User: The target is a fungal guanylate kinase: MKTTANIFVISGPSGSGKSTLLKRLFNDYPGIFGFSISHTTRGPRPKEENGVDYHFVTKEAMEAEVADGKFIESATFSGNMYGTSIKAVKDVVDVGKVCILDIDMQGVKAVKNTDLEPKYIFVQPPSVEILEQRLRGRGTEKEEAVLARLEASKAEMAYAQEPSAYDHIIINDDLEAAYKELLSAIFEQQQ

The starting design is a 65-residue minibinder: RFFAGPYLFLKTEEQQRELERLLREGDFTIEQFRQFVLRNWDDIESESELRRIHEELREEYERRQ

Predicted complex (target, then binder):
């Protein structure tokens, strides 16, 4: 089976059902897809292996590479840097796998400034109202967190309406229909 | 209950026991966590979020020891 690209950027707001679609994709097509190995500046834990779990690097080295434009995204938490490098994405393709980039809107914009040539896919709920219902239906989140996610999700959905933002927009109302659309976007037709 | 953040919603005791087992046995790698999320959660938005939550879970577990 042949894919339409070697790299797919998959984005969608919390509550879009993106993870459910991706889980099904990976279960139905084992061994085809891969994720890039992230970088981190923290030390490896027991049983973590460099080049497998993370690329473990010094903070100085990673800061230099970020400044040199070698990263799609990076973030700092708990005093350590984490990120996705352009090279790590290419490494997935180089071993014959199709790379899945599961990133947010800022990451999508960053990839567009690279020499990577992915297909861009956005998964969204049918409406903001349904998104809010799904987020609130979990029942355990603070109101401030729900509101922050809704604001971020509205921005993501607005960006997705720009003509050049995504190659495919999948409205996930019916899971089977959305999954069929996802397969159509990823795999070439046999006809 | 180990965590009840905006990104993590454990719906069953089996899911919670599985996460606790991964944390206790010391093999809790990012790939093991990704597979746990794919089996049990339907809403982590990005690889960056996956990494952050993975680290928060490990840090909380270590604080309890």
């Amino acid at each position: 089976m042949k894919t339409t690209a070697n790299i797919f950027v998959i984005s969608g707001p919390s509550g879009s059902g993106k993870s459910t679609l991706l889980k099904r994709l990976f279960n139905d097509y084992p061994g085809i897809f891969g994720f890039s190995i992230s970088h981190t500046t923290r030390g490896p834990r027991p049983k973590e292996e460099n080049g497998v779990d993370y690329h473990f690097v010094t903070k100085e080295a990673m800061e230099a590479e970020v400044a040199d434009g070698k990263f799609i995204e990076s973030a700092t938490f708990s005093g350590n840097m984490y990120g996705t490098s352009i090279k790590a994405v290419k490494d997935v393709v180089d071993v014959g796998k199709v790379c899945i980039l599961d990133i947010d809107m800022q990451g999508v914009k960053a990839v567009k400034n690279t020499d990577l040539e992915p297909k861009y896919i956005f998964v969204q709920p049918p409406s903001v109202e349904i998104l809010e219902q799904r987020l609130r239906g979990r029942g355990t989140e603070k109101e401030e967190a729900v509101l922050a996610r809704l604001e971020a999700s509205k921005a993501e959905m607005a960006y997705a309406q720009e003509p050049s933002a995504y190659d495919h927009i999948i409205i996930n109302d019916d899971l089977e229909a959305a999954y069929k659309e996802l397969l159509s976007a990823i795999f070439e037709q046999q006809q | 209950r180990f965590f009840a953040g905006p990104y993590l919603f454990l719906k069953t005791e089996e899911q919670q026991r599985e996460l606790e087992r991964l944390l206790r046995e010391g093999d809790f790698t990012i790939e093991q966590f990704r597979q746990f999320v794919l089996r049990n959660w339907d809403d982590i938005e990005s690889e960056s979020e996956l990494r952050r939550i993975h680290e928060e879970l490990r840090e909380e577990y270590e604080r309890r020891q």

Where does it sit?

Model: The binder's middle loop lies along target residues P13 to S19. Its second helix meets the target's K23, F26, F35, D53 and Y54, and its third faces target R42, R45, E73, F77 and Y82. All structures and changes in binding here are predictions, not measurements. Each mutant is made from and compared with the best design so far, called the reference.

User: What does E31N do? E31, in the second helix, has no lasting contact with the target.

Model: The mutant is predicted to bind more tightly and becomes the reference. N31 hydrogen-bonds to the backbone of target V52. An amide can donate a hydrogen bond where a carboxylate cannot, and shedding a negative charge near target D53 may also help.

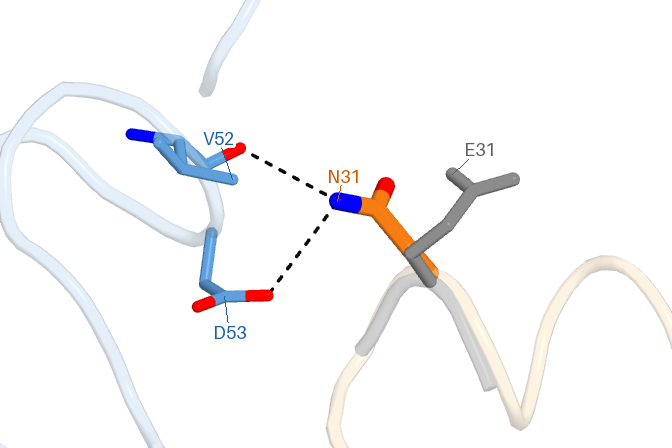
E31N, with the old side chain gray, the new one orange, and target V52 and D53 blue. Throughout, dashed lines are the polar contacts of just the one model drawn; the description keeps to bonds found in a majority of the models.

User: And R51H? From the third helix, R51 forms a salt bridge with target E73, hydrogen-bonds to S38 and lies against Y54, Y82 and G83.

Model: It ranks worse, so R51 stays. H51 has no stable partner, and the binder sits differently. The short, rigid ring may fit poorly where arginine reaches several groups.

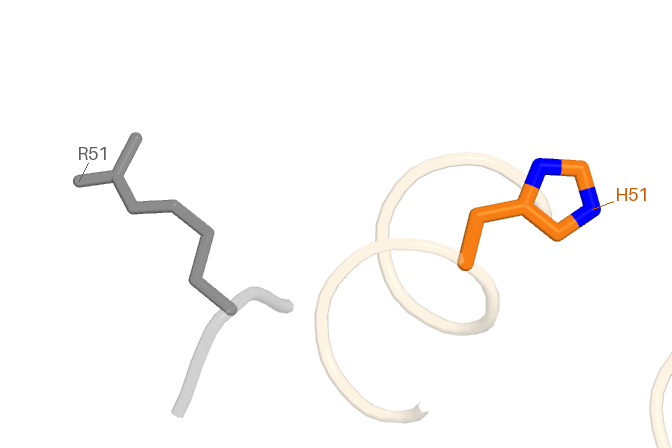
R51H, with the old binder laid onto the mutant's pose.

User: What about W41A? W41, in the middle loop, only grazes target S19.

Model: Predicted affinity increases, and the swap is carried forward. A41 also just brushes S19, but elsewhere binder F9 meets target R138 and binder D27 forms a salt bridge with target K47. Removing a bulky ring may let the binder settle more comfortably.

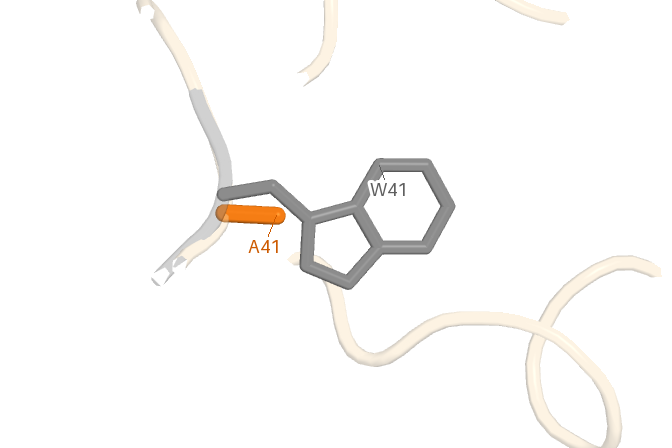
A close view of W41A.

User: I30, in the second helix, rests against target D53 and Y54. How does I30M fare?

Model: It ranks about the same, and I30 stays. M30 keeps both contacts and adds backbone hydrogen bonds to target E48 and D53, while binder N31 loses its bond to target V52. The gains and losses may cancel.

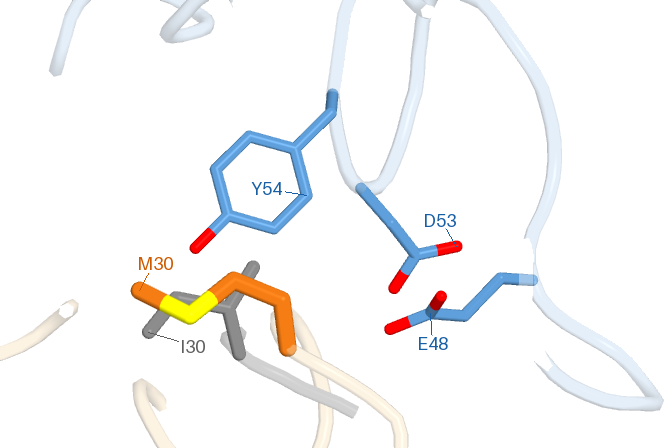
I30M with target E48, D53 and Y54.

User: What about G5T, in the opening loop, where glycine skims target T140?

Model: Predicted binding is essentially unchanged, so the reference stands. T5 finds no consistent partner, which suggests this position contributes little.

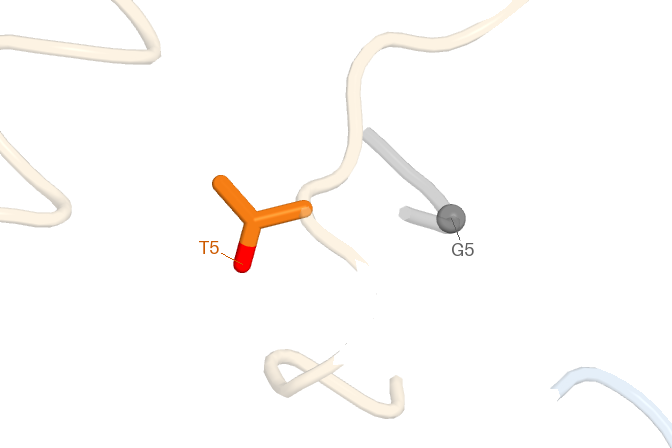
G5T, with the old binder overlaid on the mutant's pose.

User: And L8S/D42L? Both are in loops. L8 has no regular target contact, and D42 shares a backbone-to-backbone hydrogen bond with target G15.

Model: The pair ranks better and becomes the reference. S8 makes a backbone hydrogen bond to target T140, while L42 gives up the G15 bond and grazes target S19. Binder L38, R39 and A41 gain contacts with target L22, K23 and S19 respectively, though binder F9 leaves target R138. The binder may lie more snugly along that target helix, but neither swap can be credited alone.

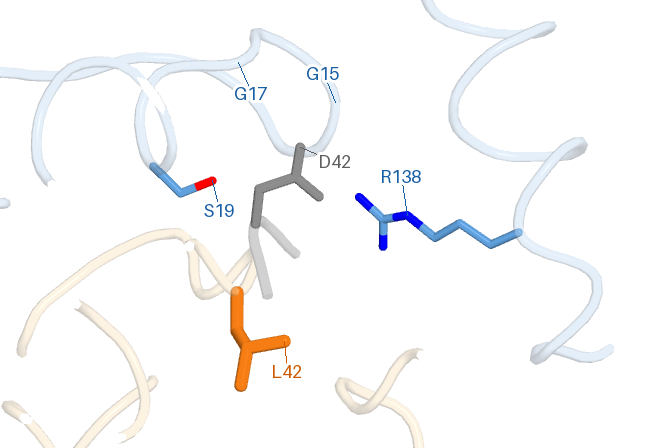
D42L with target G15, G17, S19 and R138.

User: What happens with S8Q, given that backbone bond from S8 to target T140?

Model: Predicted affinity holds level, and S8 is kept. Q8 loses the bond and only brushes target E141, so the bond appears dispensable.

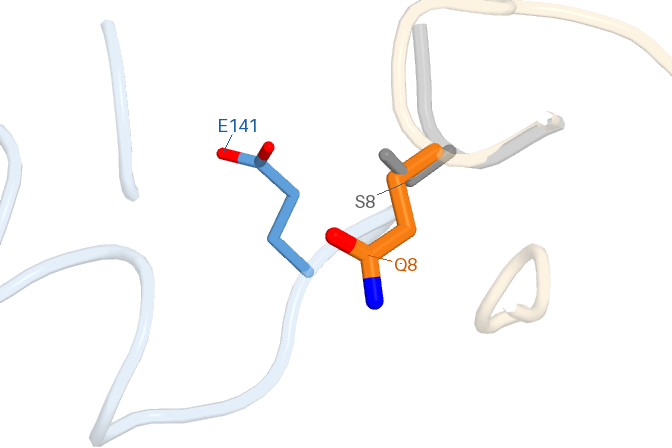
S8Q with target E141.

User: How about E55D/R58V, in the third helix? E55 forms salt bridges with target R42 and R45 and touches F77 and Y82. R58 leans on target R45, a like charge.

Model: The mutant ranks alongside the reference and is not adopted. D55 keeps both bridges and hydrogen-bonds to target Y82, so a shorter acid seems adequate. V58 touches R45 without the repulsion. Any benefit may be offset elsewhere, as binder L38 trades target L22 and K23 for F35.

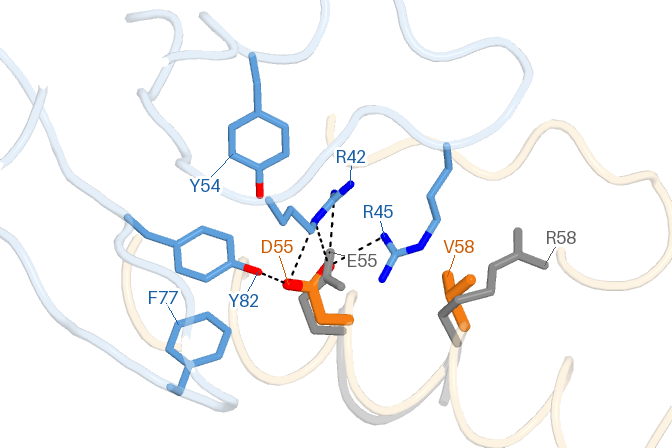
E55D/R58V with target R42, R45, Y54, F77 and Y82.

User: And E56V? E56 is in the same helix, with no lasting target contact.

Model: There is no appreciable change in predicted binding, and E56 stays. Valine does not engage the target either, which probably explains it.

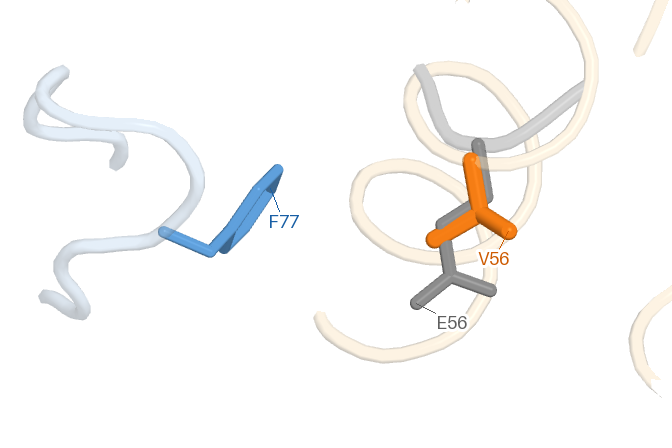
E56V with target F77.

User: What does A41G do? A41 now nestles against target S19 and K23, with a backbone hydrogen bond to S19.

Model: It ranks about equally, so alanine remains. G41 keeps the hydrogen bond and loses the packing. Together with W41A, this suggests that being small matters more here than the methyl group's contacts.

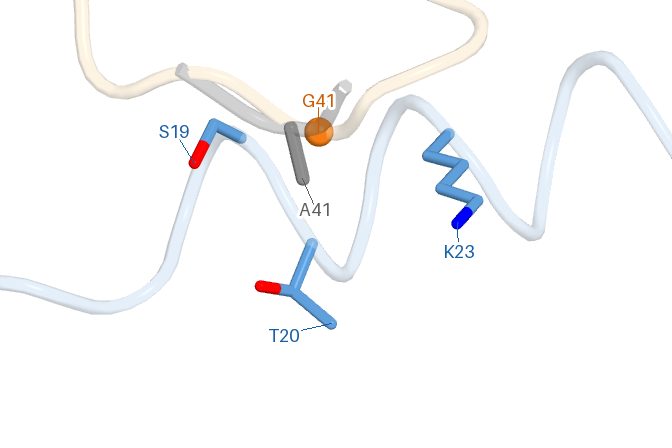
A41G with target S19, T20 and K23.

User: E59, in the third helix, hydrogen-bonds to target S78. What about E59P?

Model: Predicted affinity hardly moves, and the swap is left out. P59 loses the bond, binder R58 parts from target R45, and binder D27 gains contacts with target P46 and K47. Proline usually disrupts helices, but may be tolerated this near the chain's end.

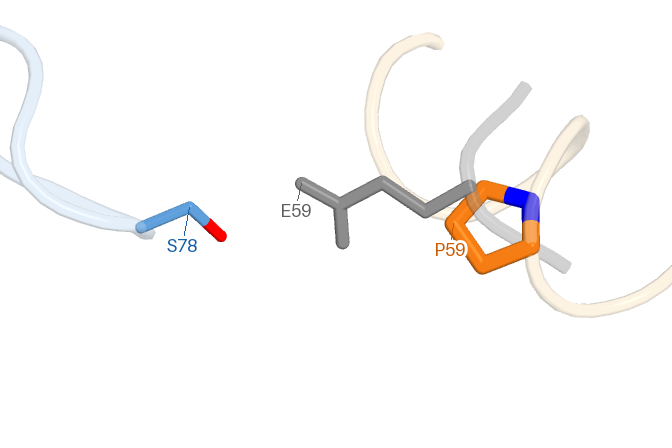
E59P with target S78.

User: And L38K/R52F? L38, in the second helix, sits against target L22, K23 and F26. R52, in the third, lies on target F77.

Model: This mutant is predicted to bind far more weakly and is dropped. K38 retains only F26, while F52 still meets F77. Placing a positive charge on a largely hydrophobic patch beside target K23 is a plausible cost, but the two swaps cannot be separated.

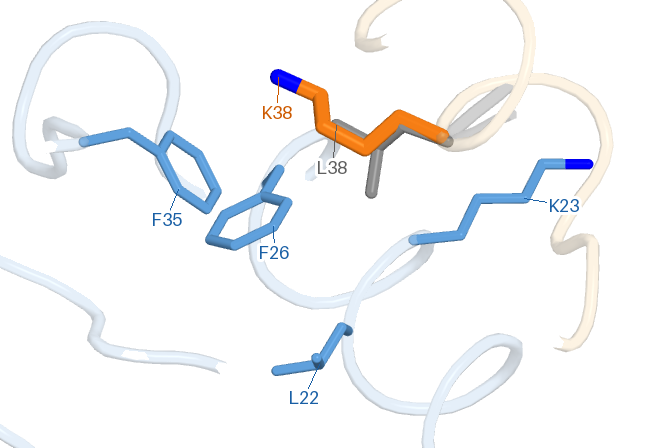
L38K with target L22, K23, F26 and F35.

User: What about F2L/S48P? F2, in the opening loop, has no persistent contact, and S48, early in the third helix, lightly touches target E73 and A75.

Model: It ranks far worse, and the reference stands. No reliable pose emerges, so contacts cannot explain the result. Proline might distort the start of that helix, though F2L could also contribute.

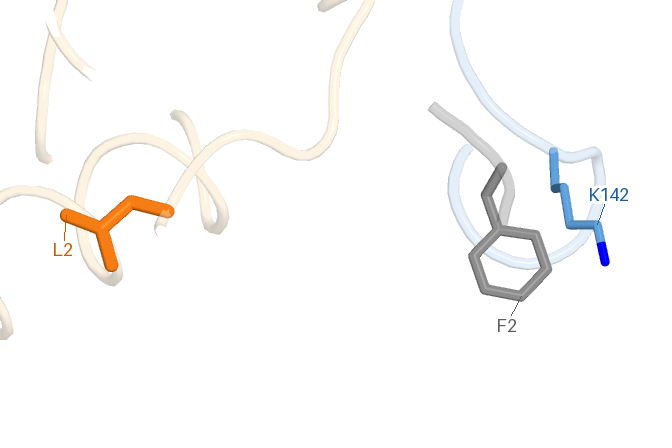
F2L with target K142, the mutant laid onto the reference's pose.

User: How does F2Y fare, at that same unengaged position?

Model: Predicted binding is much the same, and F2 stays. Y2 also stays clear of stable contact, so the added hydroxyl seems to matter little. This does not reveal what leucine alone would do.

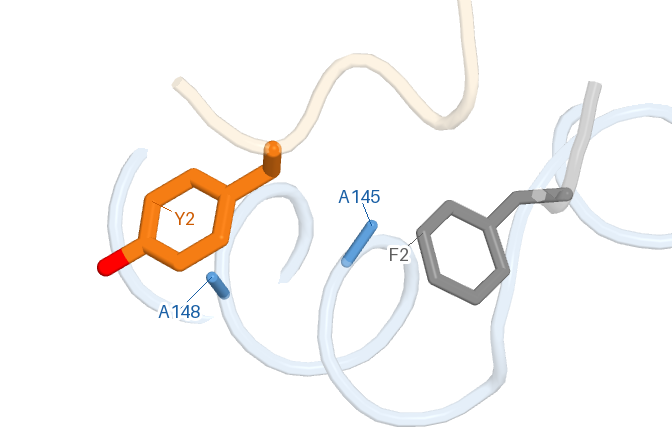
F2Y with target A145 and A148, the old binder laid onto the mutant's pose.

User: R34, in the second helix, lies against target F35. What does R34M do?

Model: Predicted affinity decreases sharply, so R34 is retained. M34 still touches F35. Binder E47 gains contacts with target F35 and D102, while binder L38 loses target L22 and K23 and binder E45 loses target P13. These shifts do not readily explain so large a drop, since the same losses accompany E55D/R58V. Arginine's charge may matter, perhaps by steadying the binder itself.

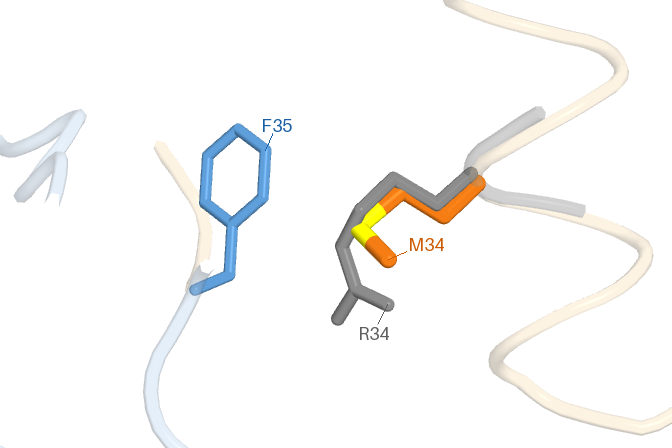
R34M with target F35.

User: And D43W/R51S? D43, in the middle loop, hydrogen-bonds to target S14 and G15 and forms a salt bridge with R138. R51 bridges to target E73, bonds to S38 and T84, and touches Y54, Y82 and G83.

Model: The pair ranks about level with the reference and is not kept. W43 covers target P13 and S14 and hydrogen-bonds to the backbone of G12. S51 bonds to target Y54 and touches Y82. These new contacts may compensate for the lost salt bridges, although each swap's share is unknown.

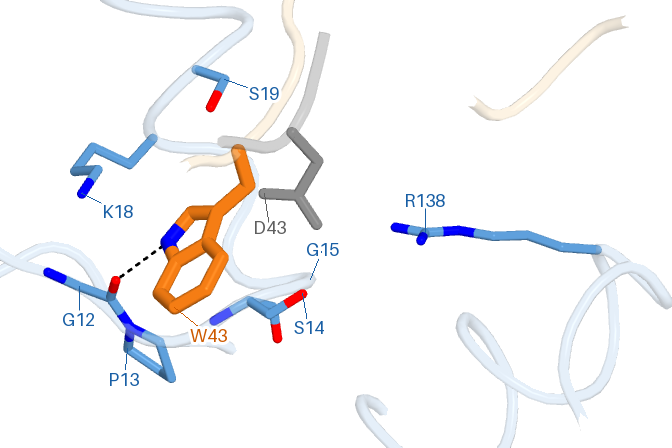
D43W with target G12, P13, S14, G15, K18, S19 and R138.

User: What about S8D/L38F? S8 has its backbone bond to target T140, and L38 contacts target L22, K23 and F26.

Model: The mutant is predicted to bind more weakly and is set aside. D8 only skims target E141 and R149, and F38 lies against target F26 and F35, away from L22 and K23. The ring may fit less well than leucine, or aspartate may be unwelcome near E141, or both.

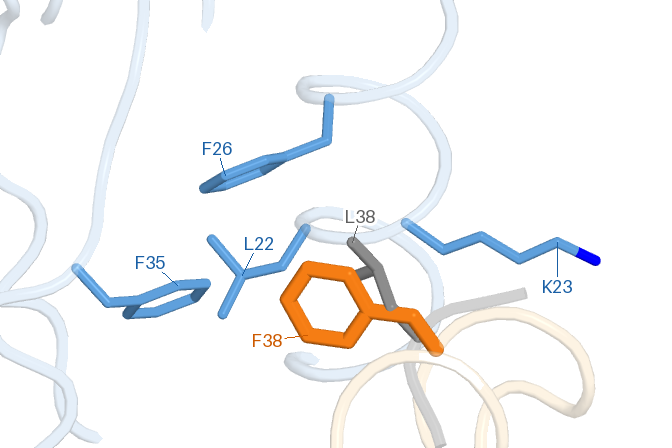
L38F with target L22, K23, F26 and F35.

User: And I44Y? I44, in the middle loop, makes only glancing contact with target D102.

Model: Its rank is essentially unchanged, so I44 stays. Y44 reaches target K18, S19 and D102 and hydrogen-bonds to D102, but binder L38 loses target L22 and K23. The larger side chain may gain its contacts at its neighbors' expense.

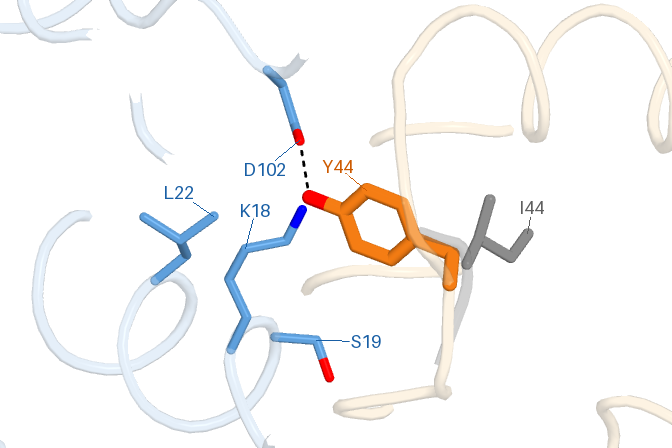
I44Y with target K18, S19, L22 and D102.

User: Which design ranks best overall?

Model: The one carrying L8S/E31N/W41A/D42L, which is predicted to bind far more tightly than the start. Its sequence is: RFFAGPYSFLKTEEQQRELERLLREGDFTINQFRQFVLRNALDIESESELRRIHEELREEYERRQ

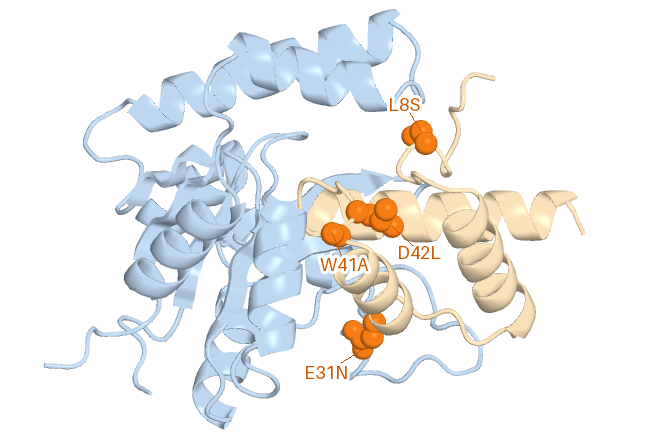
The whole complex, with the target pale blue, the binder pale orange and the side chains of L8S/E31N/W41A/D42L as orange spheres.

User: What does this target want from a binder?

Model: In the second helix, the predictions favor a neutral hydrogen-bonding side chain at 31 for target V52 and D53, arginine at 34 against target F35, and leucine at 38 on target L22, K23 and F26. Isoleucine or methionine serves at 30.

In the middle loop, they favor a small residue at 41 beside target S19, with L42 supported only in combination with binder S8. D43 links this loop to target S14, G15 and R138.

In the third helix, R51 reaches target E73 and its neighbors, and an acid at 55 pairs with target R42 and R45. Binder W43 and S51 together are a comparably ranked alternative to D43 and R51.

The predictions argue against tryptophan at 41, histidine at 51 and especially methionine at 34. They also disfavor S8D/L38F and, strongly, L38K/R52F and F2L/S48P, each judged only as a pair. Extra contacts, as at binder positions 30 and 44, bring no predicted gain here when others are lost in exchange.